Student: The target is a helix-turn-helix transcriptional regulator from Actinomycetes.

Target sequence: MSTTVEPLTVTARRWAHGWELIISEDDATQVRSLAHARQQVRDYLDTIDPDTDHSEVEIRLIPEEGADQIEQARRARQEAEAAEAQAAQAIREVVADLRHRRGYSITDTAALLGLSRGRISQLEQARSRAA

Starting nanobody, numbered sequentially along the chain: QVQLVESGGGLVQAGGSLRLSCAASGSNFSIIVMGWYRQAPGKQRELVAVINNRGKTNYADSVEGRSTISSDNAKNTVYLQLSSLKPEDTAVYYCNAKIRDLDSGGERPRYWGQGTQVTVSS

Predicted complex (target, then binder):
């Protein structure tokens, strides 16, 4: 988490024979296919700024057209992933409370949560390793 | 202050070749990277080729195989050989240099030349 760096935003502009990759007002490069765009940008940066390591730079490609729709979809996916992580954490905490603080059996805990006994055991096992 | 002086542009027939030169001059600087960008009417400026002070190069896909960038580090000069020229290579070609400013303790400013016209006729 503390090693996460800010993504470099690169604007992709469609033209007759490929894509222009706009990094800043003064920095741009090109590819024929966006499949190679991230590597081309890294190679460009390595050439113009050789004293900086670009191997771990996260590159976010944003098309000049359709960017709003792509960003909306990305944000929605991010929010869903966060909600899933929060739900998973909440379930682990409830299992820990029911099983260990309140002393309910695995069978009763499974019935209360609508989960299998095996799932309760997995959730306890994951909590024990994380602790 | 660094100045860039381009030369070698002009009119050439399709299929022909041109060699562009760009010399950097000034005091208390060293070159990090030099190269060439171009701008055709109604288009954004785009990369052609760059070469850094260790000889690493980067080319735009549109000119790869038809261009060669080289440098003479002792003269702070970069050369771009263009071959198999096509009418779509018609543009103003701008020299660009990123330098280390030895007076400023590590600032790395960029300089642009005035541009040289390359026109490819059919």
């Amino acid at each position: 988490m503390s090693t996460t760096v800010e993504p470099l935003t690169v604007t992709a502009r469609r033209w007759a024979h490929g894509w222009e990759l706009i990094i800043s007002e003064d920095d741009a490069t090109q590819v024929r296919s966006l499949a190679h765009a991230r590597q081309q940008v890294r190679d460009y940066l390595d050439t113009i700024d050789p004293d900086t390591d670009h191997s771990e730079v996260e590159i976010r490609l944003i098309p000049e057209e359709g960017a709003d729709q792509i960003e909306q979809a990305r944000r929605a996916r991010q929010e869903a992933e966060a909600a899933e992580a929060q739900a998973a954490q909440a379930i682990r905490e409830v299992v820990a409370d029911l099983r260990h603080r309140r002393g309910y059996s695995i069978t009763d805990t499974a019935a209360l949560l609508g989960l299998s006994r095996g799932r309760i055991s997995q959730l306890e096992q994951a909590r024990s390793r994380a602790a | 202050q660094v100045q860039l002086v381009e030369s070698g542009g002009g009119l050439v027939q399709a299929g022909g070749s041109l060699r562009l030169s760009c010399a950097a001059s000034g005091s208390n600087f060293s070159i990090i990277v030099m190269g060439w960008y171009r701008q055709a009417p109604g288009k954004q400026r785009e990369l052609v080729a760059v070469i850094n002070n260790r000889g690493k190069t980067n080319y735009a896909d549109s000119v790869e195989g038809r261009s060669t960038i080289s440098s003479d580090n002792a003269k702070n000069t970069v050369y771009l050989q263009l071959s198999s020229l096509k009418p779509e290579d018609t543009a103003v070609y701008y020299c660009n240099a990123k330098i280390r400013d030895l007076d400023s303790g590590g600032e790395r400013p960029r300089y642009w030349g005035q541009g040289t016209q390359v026109t490819v006729s059919s």

Tutor: All structures and effects on binding here come from computation, not from measurement.

Student: What happens with serine in place of the nanobody's Lys56, in CDR2, and tyrosine in place of Arg108, in CDR3?

Tutor: The variant ranks about the same, and the starting design remains the parent sequence. Neither has a reliable pose on the target, so there are no contacts to compare.

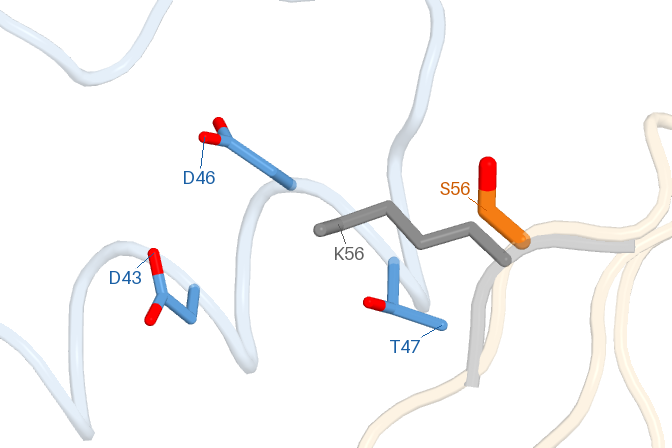
Serine in place of Lys56 near target Asp43, Asp46 and Thr47, with the old side chain gray, the new one orange and target residues blue. The close-ups each come from a single predicted structure, whose polar contacts are dashed; the text follows the consensus of the predictions, so the two can differ.

Student: What about tyrosine in place of Asn52 and histidine in place of Tyr59, both in CDR2?

Tutor: That pair ranks worse. The nanobody's placement remains uncertain, so contacts cannot explain why.

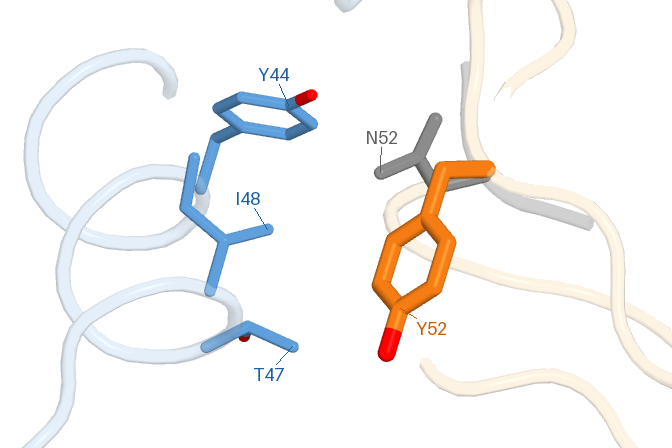
Tyrosine in place of Asn52 with target Tyr44, Thr47 and Ile48, the old binder overlaid on the new pose.

Student: And lysine in place of Asn52, with arginine in place of Tyr59?

Tutor: This also ranks worse. It adds two positive charges to CDR2 without producing a dependable pose.

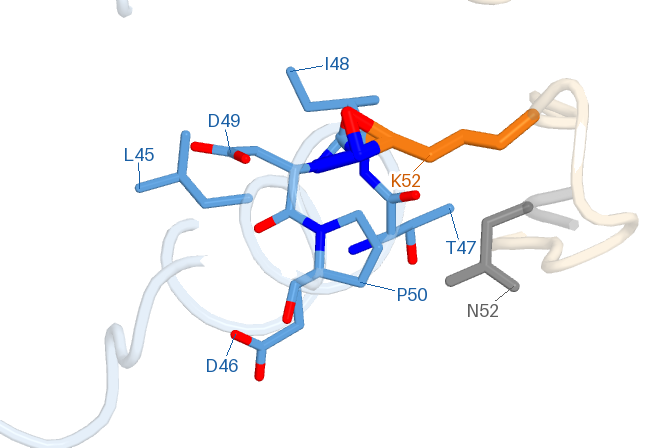
Lysine in place of Asn52 beside target residues Leu45 through Pro50.

Student: Suppose tyrosine in place of Asn52 comes with leucine in place of Thr57.

Tutor: It ranks worse than the parent sequence. CDR2 becomes bulkier and more hydrophobic, but the docking stays unresolved.

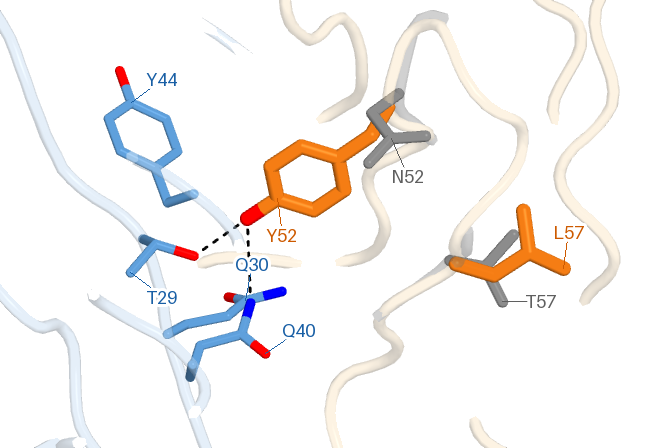
Tyrosine at 52 and leucine at 57 with target Thr29, Gln30, Gln40 and Tyr44, the old binder overlaid on the new pose.

Student: How about threonine in place of Val33, in CDR1, and methionine in place of Arg110, in CDR3?

Tutor: The variant ranks worse, again with no trustworthy pose to interpret. The starting design stays.

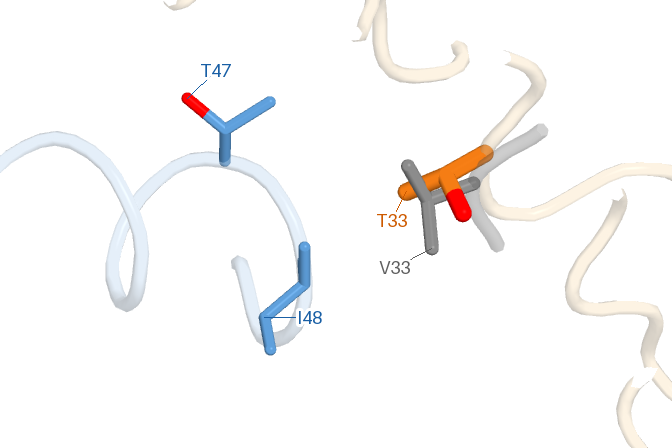
Threonine in place of Val33 near target Thr47 and Ile48.

Student: What about methionine in place of Val50 and phenylalanine in place of Asn58, in CDR2?

Tutor: This ranks far better and becomes the parent sequence. Where no pose was credible, there is now a defined interface on a target helix. The nanobody's Met50 rests against target Tyr44, Thr47 and Ile48, while its Phe58 lies against Gln40, Asp43, Tyr44 and Thr47. A flexible nonpolar chain and an aromatic ring plausibly cover this partly hydrophobic face better than short valine and polar asparagine, though their separate contributions are unknown.

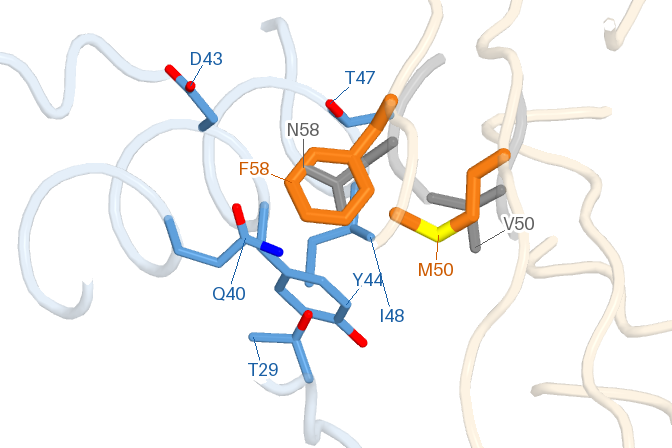
Methionine at 50 and phenylalanine at 58 with target Thr29, Gln40, Asp43, Tyr44, Thr47 and Ile48.

Student: What follows from arginine in place of Val33, phenylalanine in place of Met50 and isoleucine in place of Tyr59?

Tutor: Together they rank far worse, and the pose becomes uncertain. In the parent sequence, Val33 and Met50 both contact target Ile48, and Tyr59 only grazes Gln40. A charge or a rigid ring may fit poorly near Ile48, but no single substitution can be blamed.

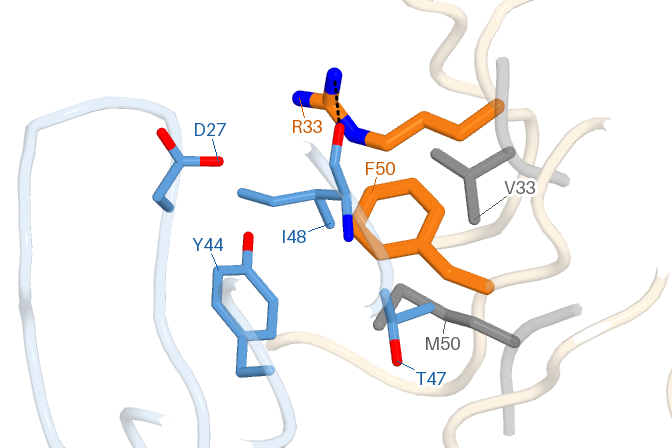
Phenylalanine at 50 and arginine at 33 with target Asp27, Tyr44, Thr47 and Ile48.

Student: And lysine in place of Arg54, in CDR2, with valine in place of Lys98, in CDR3?

Tutor: That ranks worse. Arg54 lies against target Pro50, hydrogen-bonds to its backbone and forms a salt bridge with Asp51. Lysine keeps only the packing, perhaps because it lacks arginine's broad, multi-donor tip. Val98 contacts target Ile48 more than Lys98 does, but the nanobody's Met50 loses Ile48, and its Glu46 loses target Trp15.

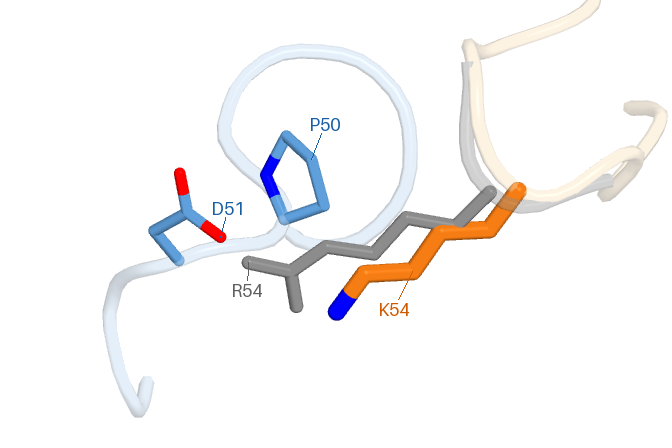
Lysine in place of Arg54 with target Pro50 and Asp51.

Student: What about leucine in place of Asn52, isoleucine in place of Arg54 and arginine in place of Lys56?

Tutor: The variant ranks far worse and has no convincing pose. In the parent sequence, Asn52 hydrogen-bonds to the backbone of target Thr47, while Lys56 bonds to Thr47 and rests on Asp46. Leucine and isoleucine side chains cannot make the polar bonds of Asn52 and Arg54, so this network probably comes apart.

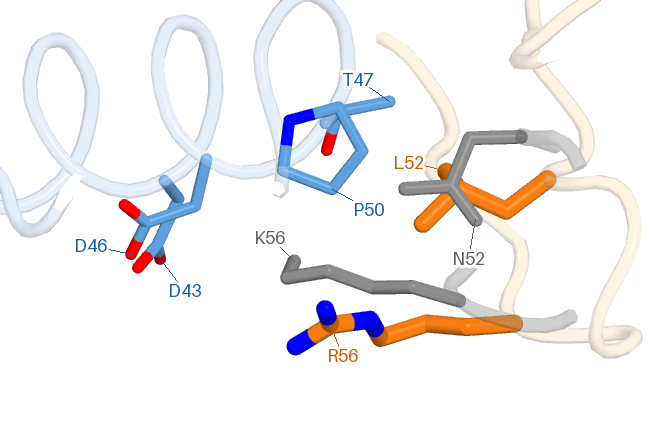
Leucine at 52 and arginine at 56 with target Asp43, Asp46, Thr47 and Pro50.

Student: What does leucine in place of Arg110 do alone?

Tutor: It ranks worse. Arg110 has a salt bridge with target Asp27 and hydrogen bonds to Tyr44 and the Asp26 backbone, whereas leucine makes no lasting contact. The nanobody's framework also trades hydrogen bonds to target Gln30 and Arg32 for packing against Arg32. A purely aliphatic side chain seems ill suited to this acidic patch.

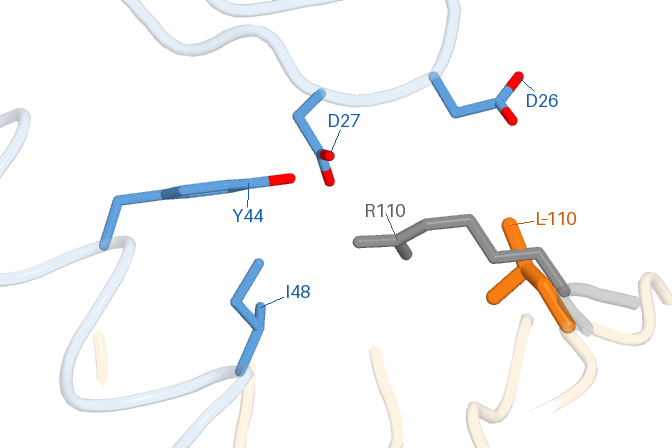
Leucine in place of Arg110 with target Asp26, Asp27, Tyr44 and Ile48.

Student: Consider arginine in place of Ile32, in CDR1, with arginine in place of Lys98 and glutamate in place of Pro109, in CDR3.

Tutor: The combination ranks better and is carried forward as the parent sequence. Lys98 only brushes target Ile48, but Arg98 packs against it, pairs with Asp27 and hydrogen-bonds to Tyr44. The nanobody's Arg32 bonds to the Ile48 backbone, replacing isoleucine's contact with Pro50. Position 109 has no persistent contact before or after. Elsewhere, Tyr59 gains a backbone bond to target Gln40, while Arg54 loses its bond to Pro50 and Arg108 its salt bridge with Asp49. Arg98 is a plausible contributor, but it is not tested alone.

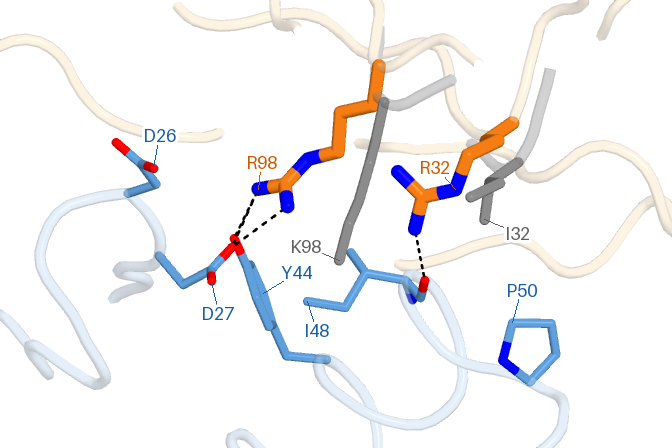
Arginines at 98 and 32 with target Asp26, Asp27, Tyr44, Ile48 and Pro50.

Student: What about just serine in place of Asn52?

Tutor: It ranks far worse. Asparagine both packs against target Thr47 and bonds to its backbone, while serine hardly reaches it. The nanobody's Lys56 loses its bond to Thr47 too. Being polar is apparently not enough here, and asparagine's length and amide group seem to matter.

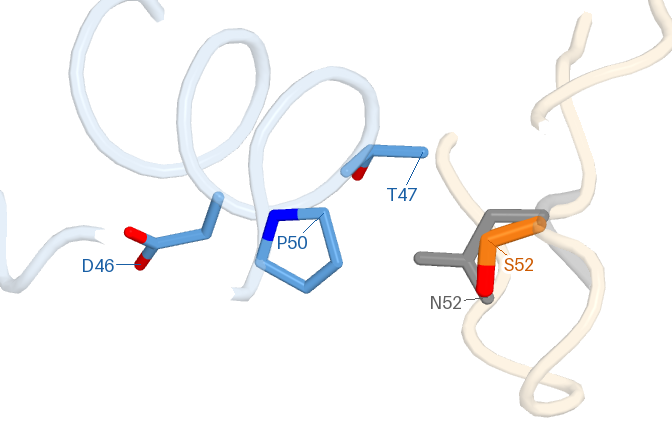
Serine in place of Asn52 with target Asp46, Thr47 and Pro50.

Student: And asparagine in place of the nanobody's Arg32, serine in place of Arg54 and arginine in place of Tyr59?

Tutor: This variant ranks worse. The shorter residues at 32 and 54 give up the contacts with target Ile48, Pro50 and Asp51, probably for lack of reach. Arg59 only skims Gln40, without the backbone bond, and Lys56 loses its bond to Thr47. The nanobody's Glu64 gains packing against target Arg32, which evidently does not compensate.

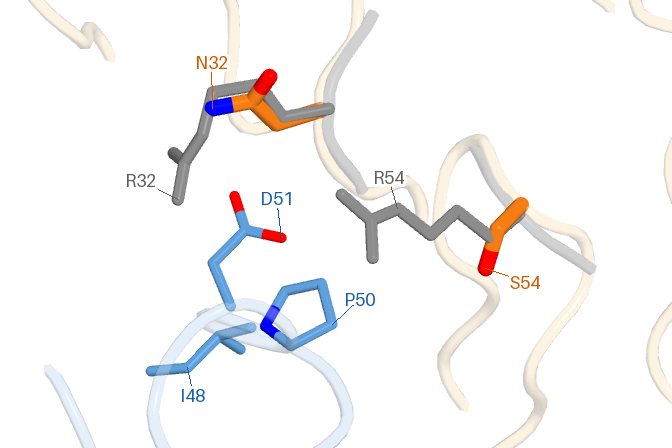
Serine at 54 and asparagine at 32 with target Ile48, Pro50 and Asp51.

Student: How does lysine in place of Asn52 fare with asparagine in place of Arg110?

Tutor: The pair ranks far worse, with no reliable pose. It replaces residues that bond to the target backbone at both Thr47 and Asp26. The serine result makes position 52 a suspect, but position 110 may share the blame.

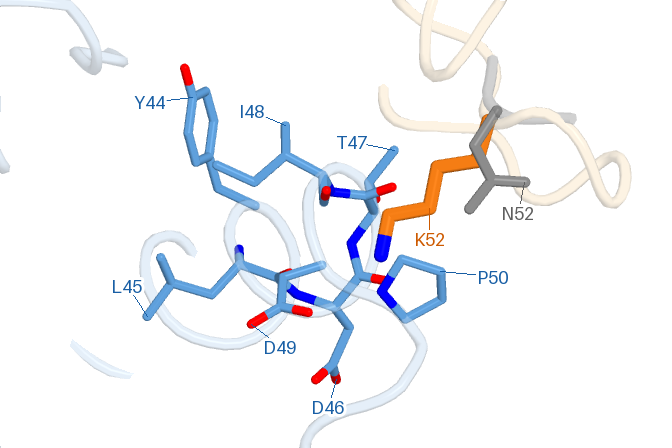
Lysine in place of Asn52 with target Tyr44 through Pro50, the variant overlaid on the earlier design's pose.

Student: What about tyrosine in place of Arg110?

Tutor: The ranking is essentially unchanged, so the parent sequence stays. Tyrosine keeps arginine's packing against target Asp26 but not its backbone hydrogen bond. The nanobody's Ser62 gains a backbone bond with target Gln30, while Arg98 loses contact with Ile48. With Arg98 present, position 110 seems not to need a positive charge.

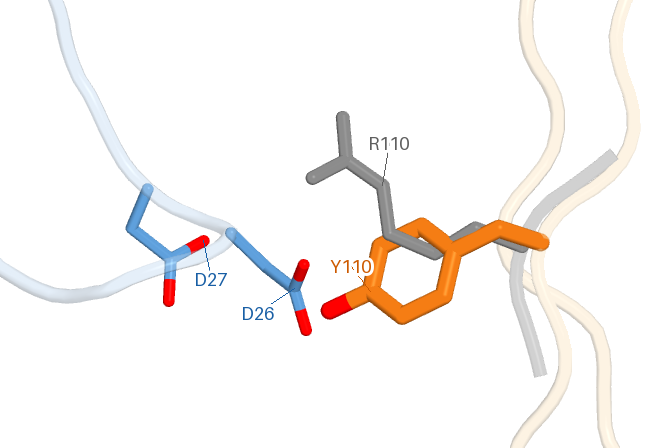
Tyrosine in place of Arg110 with target Asp26 and Asp27.

Student: And histidine in place of Arg110?

Tutor: Histidine ranks better and is kept. Like arginine, it packs against target Asp26 and bonds to its backbone. The nanobody's Arg98 gains a bond to that backbone as well, while its Arg32 loses the bond to Ile48. The compact ring may leave more room for Arg98, though the contacts do not settle this.

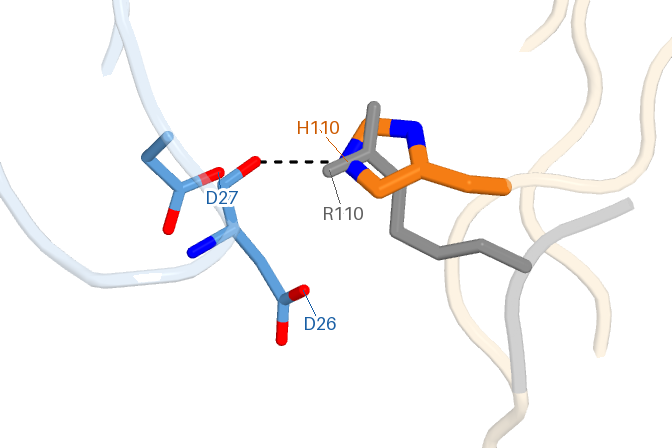
Histidine in place of Arg110 with target Asp26 and Asp27.

Student: Which design is best overall?

Tutor: This last one, which ranks far better than the start and has a confidently predicted interface. It carries Arg32, Met50, Phe58, Arg98, Glu109 and His110.

Its sequence is: QVQLVESGGGLVQAGGSLRLSCAASGSNFSIRVMGWYRQAPGKQRELVAMINNRGKTFYADSVEGRSTISSDNAKNTVYLQLSSLKPEDTAVYYCNARIRDLDSGGEREHYWGQGTQVTVSS

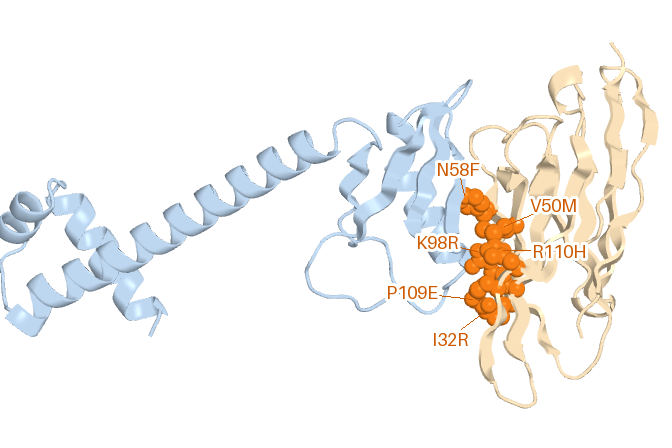
The whole final complex, with the target pale blue, the nanobody pale orange and side chains that differ from the start as orange spheres.

Student: What does this target want from a binder?

Tutor: The predictions favor nonpolar cover for the target helix around Tyr44, Thr47 and Ile48, supplied by the nanobody's Met50, Phe58 and Val33. Beside that, they favor Asn52 and Lys56 bonding to target Thr47, with Lys56 also pairing with Asp43 and Arg54 with Asp51. At target Asp26 and Asp27, they favor arginine at nanobody position 98 and a compact hydrogen-bonding residue, histidine, at 110. Framework residues Glu46, Leu47, Asp61 and Ser62 extend the modelled interface around target Gln30 and Arg32.

The clearest things to avoid are shortening Asn52 to serine and placing leucine at 110. Replacing Arg54, or putting arginine at 33 and phenylalanine at 50, also looks unfavorable, though that evidence comes only from combined substitutions.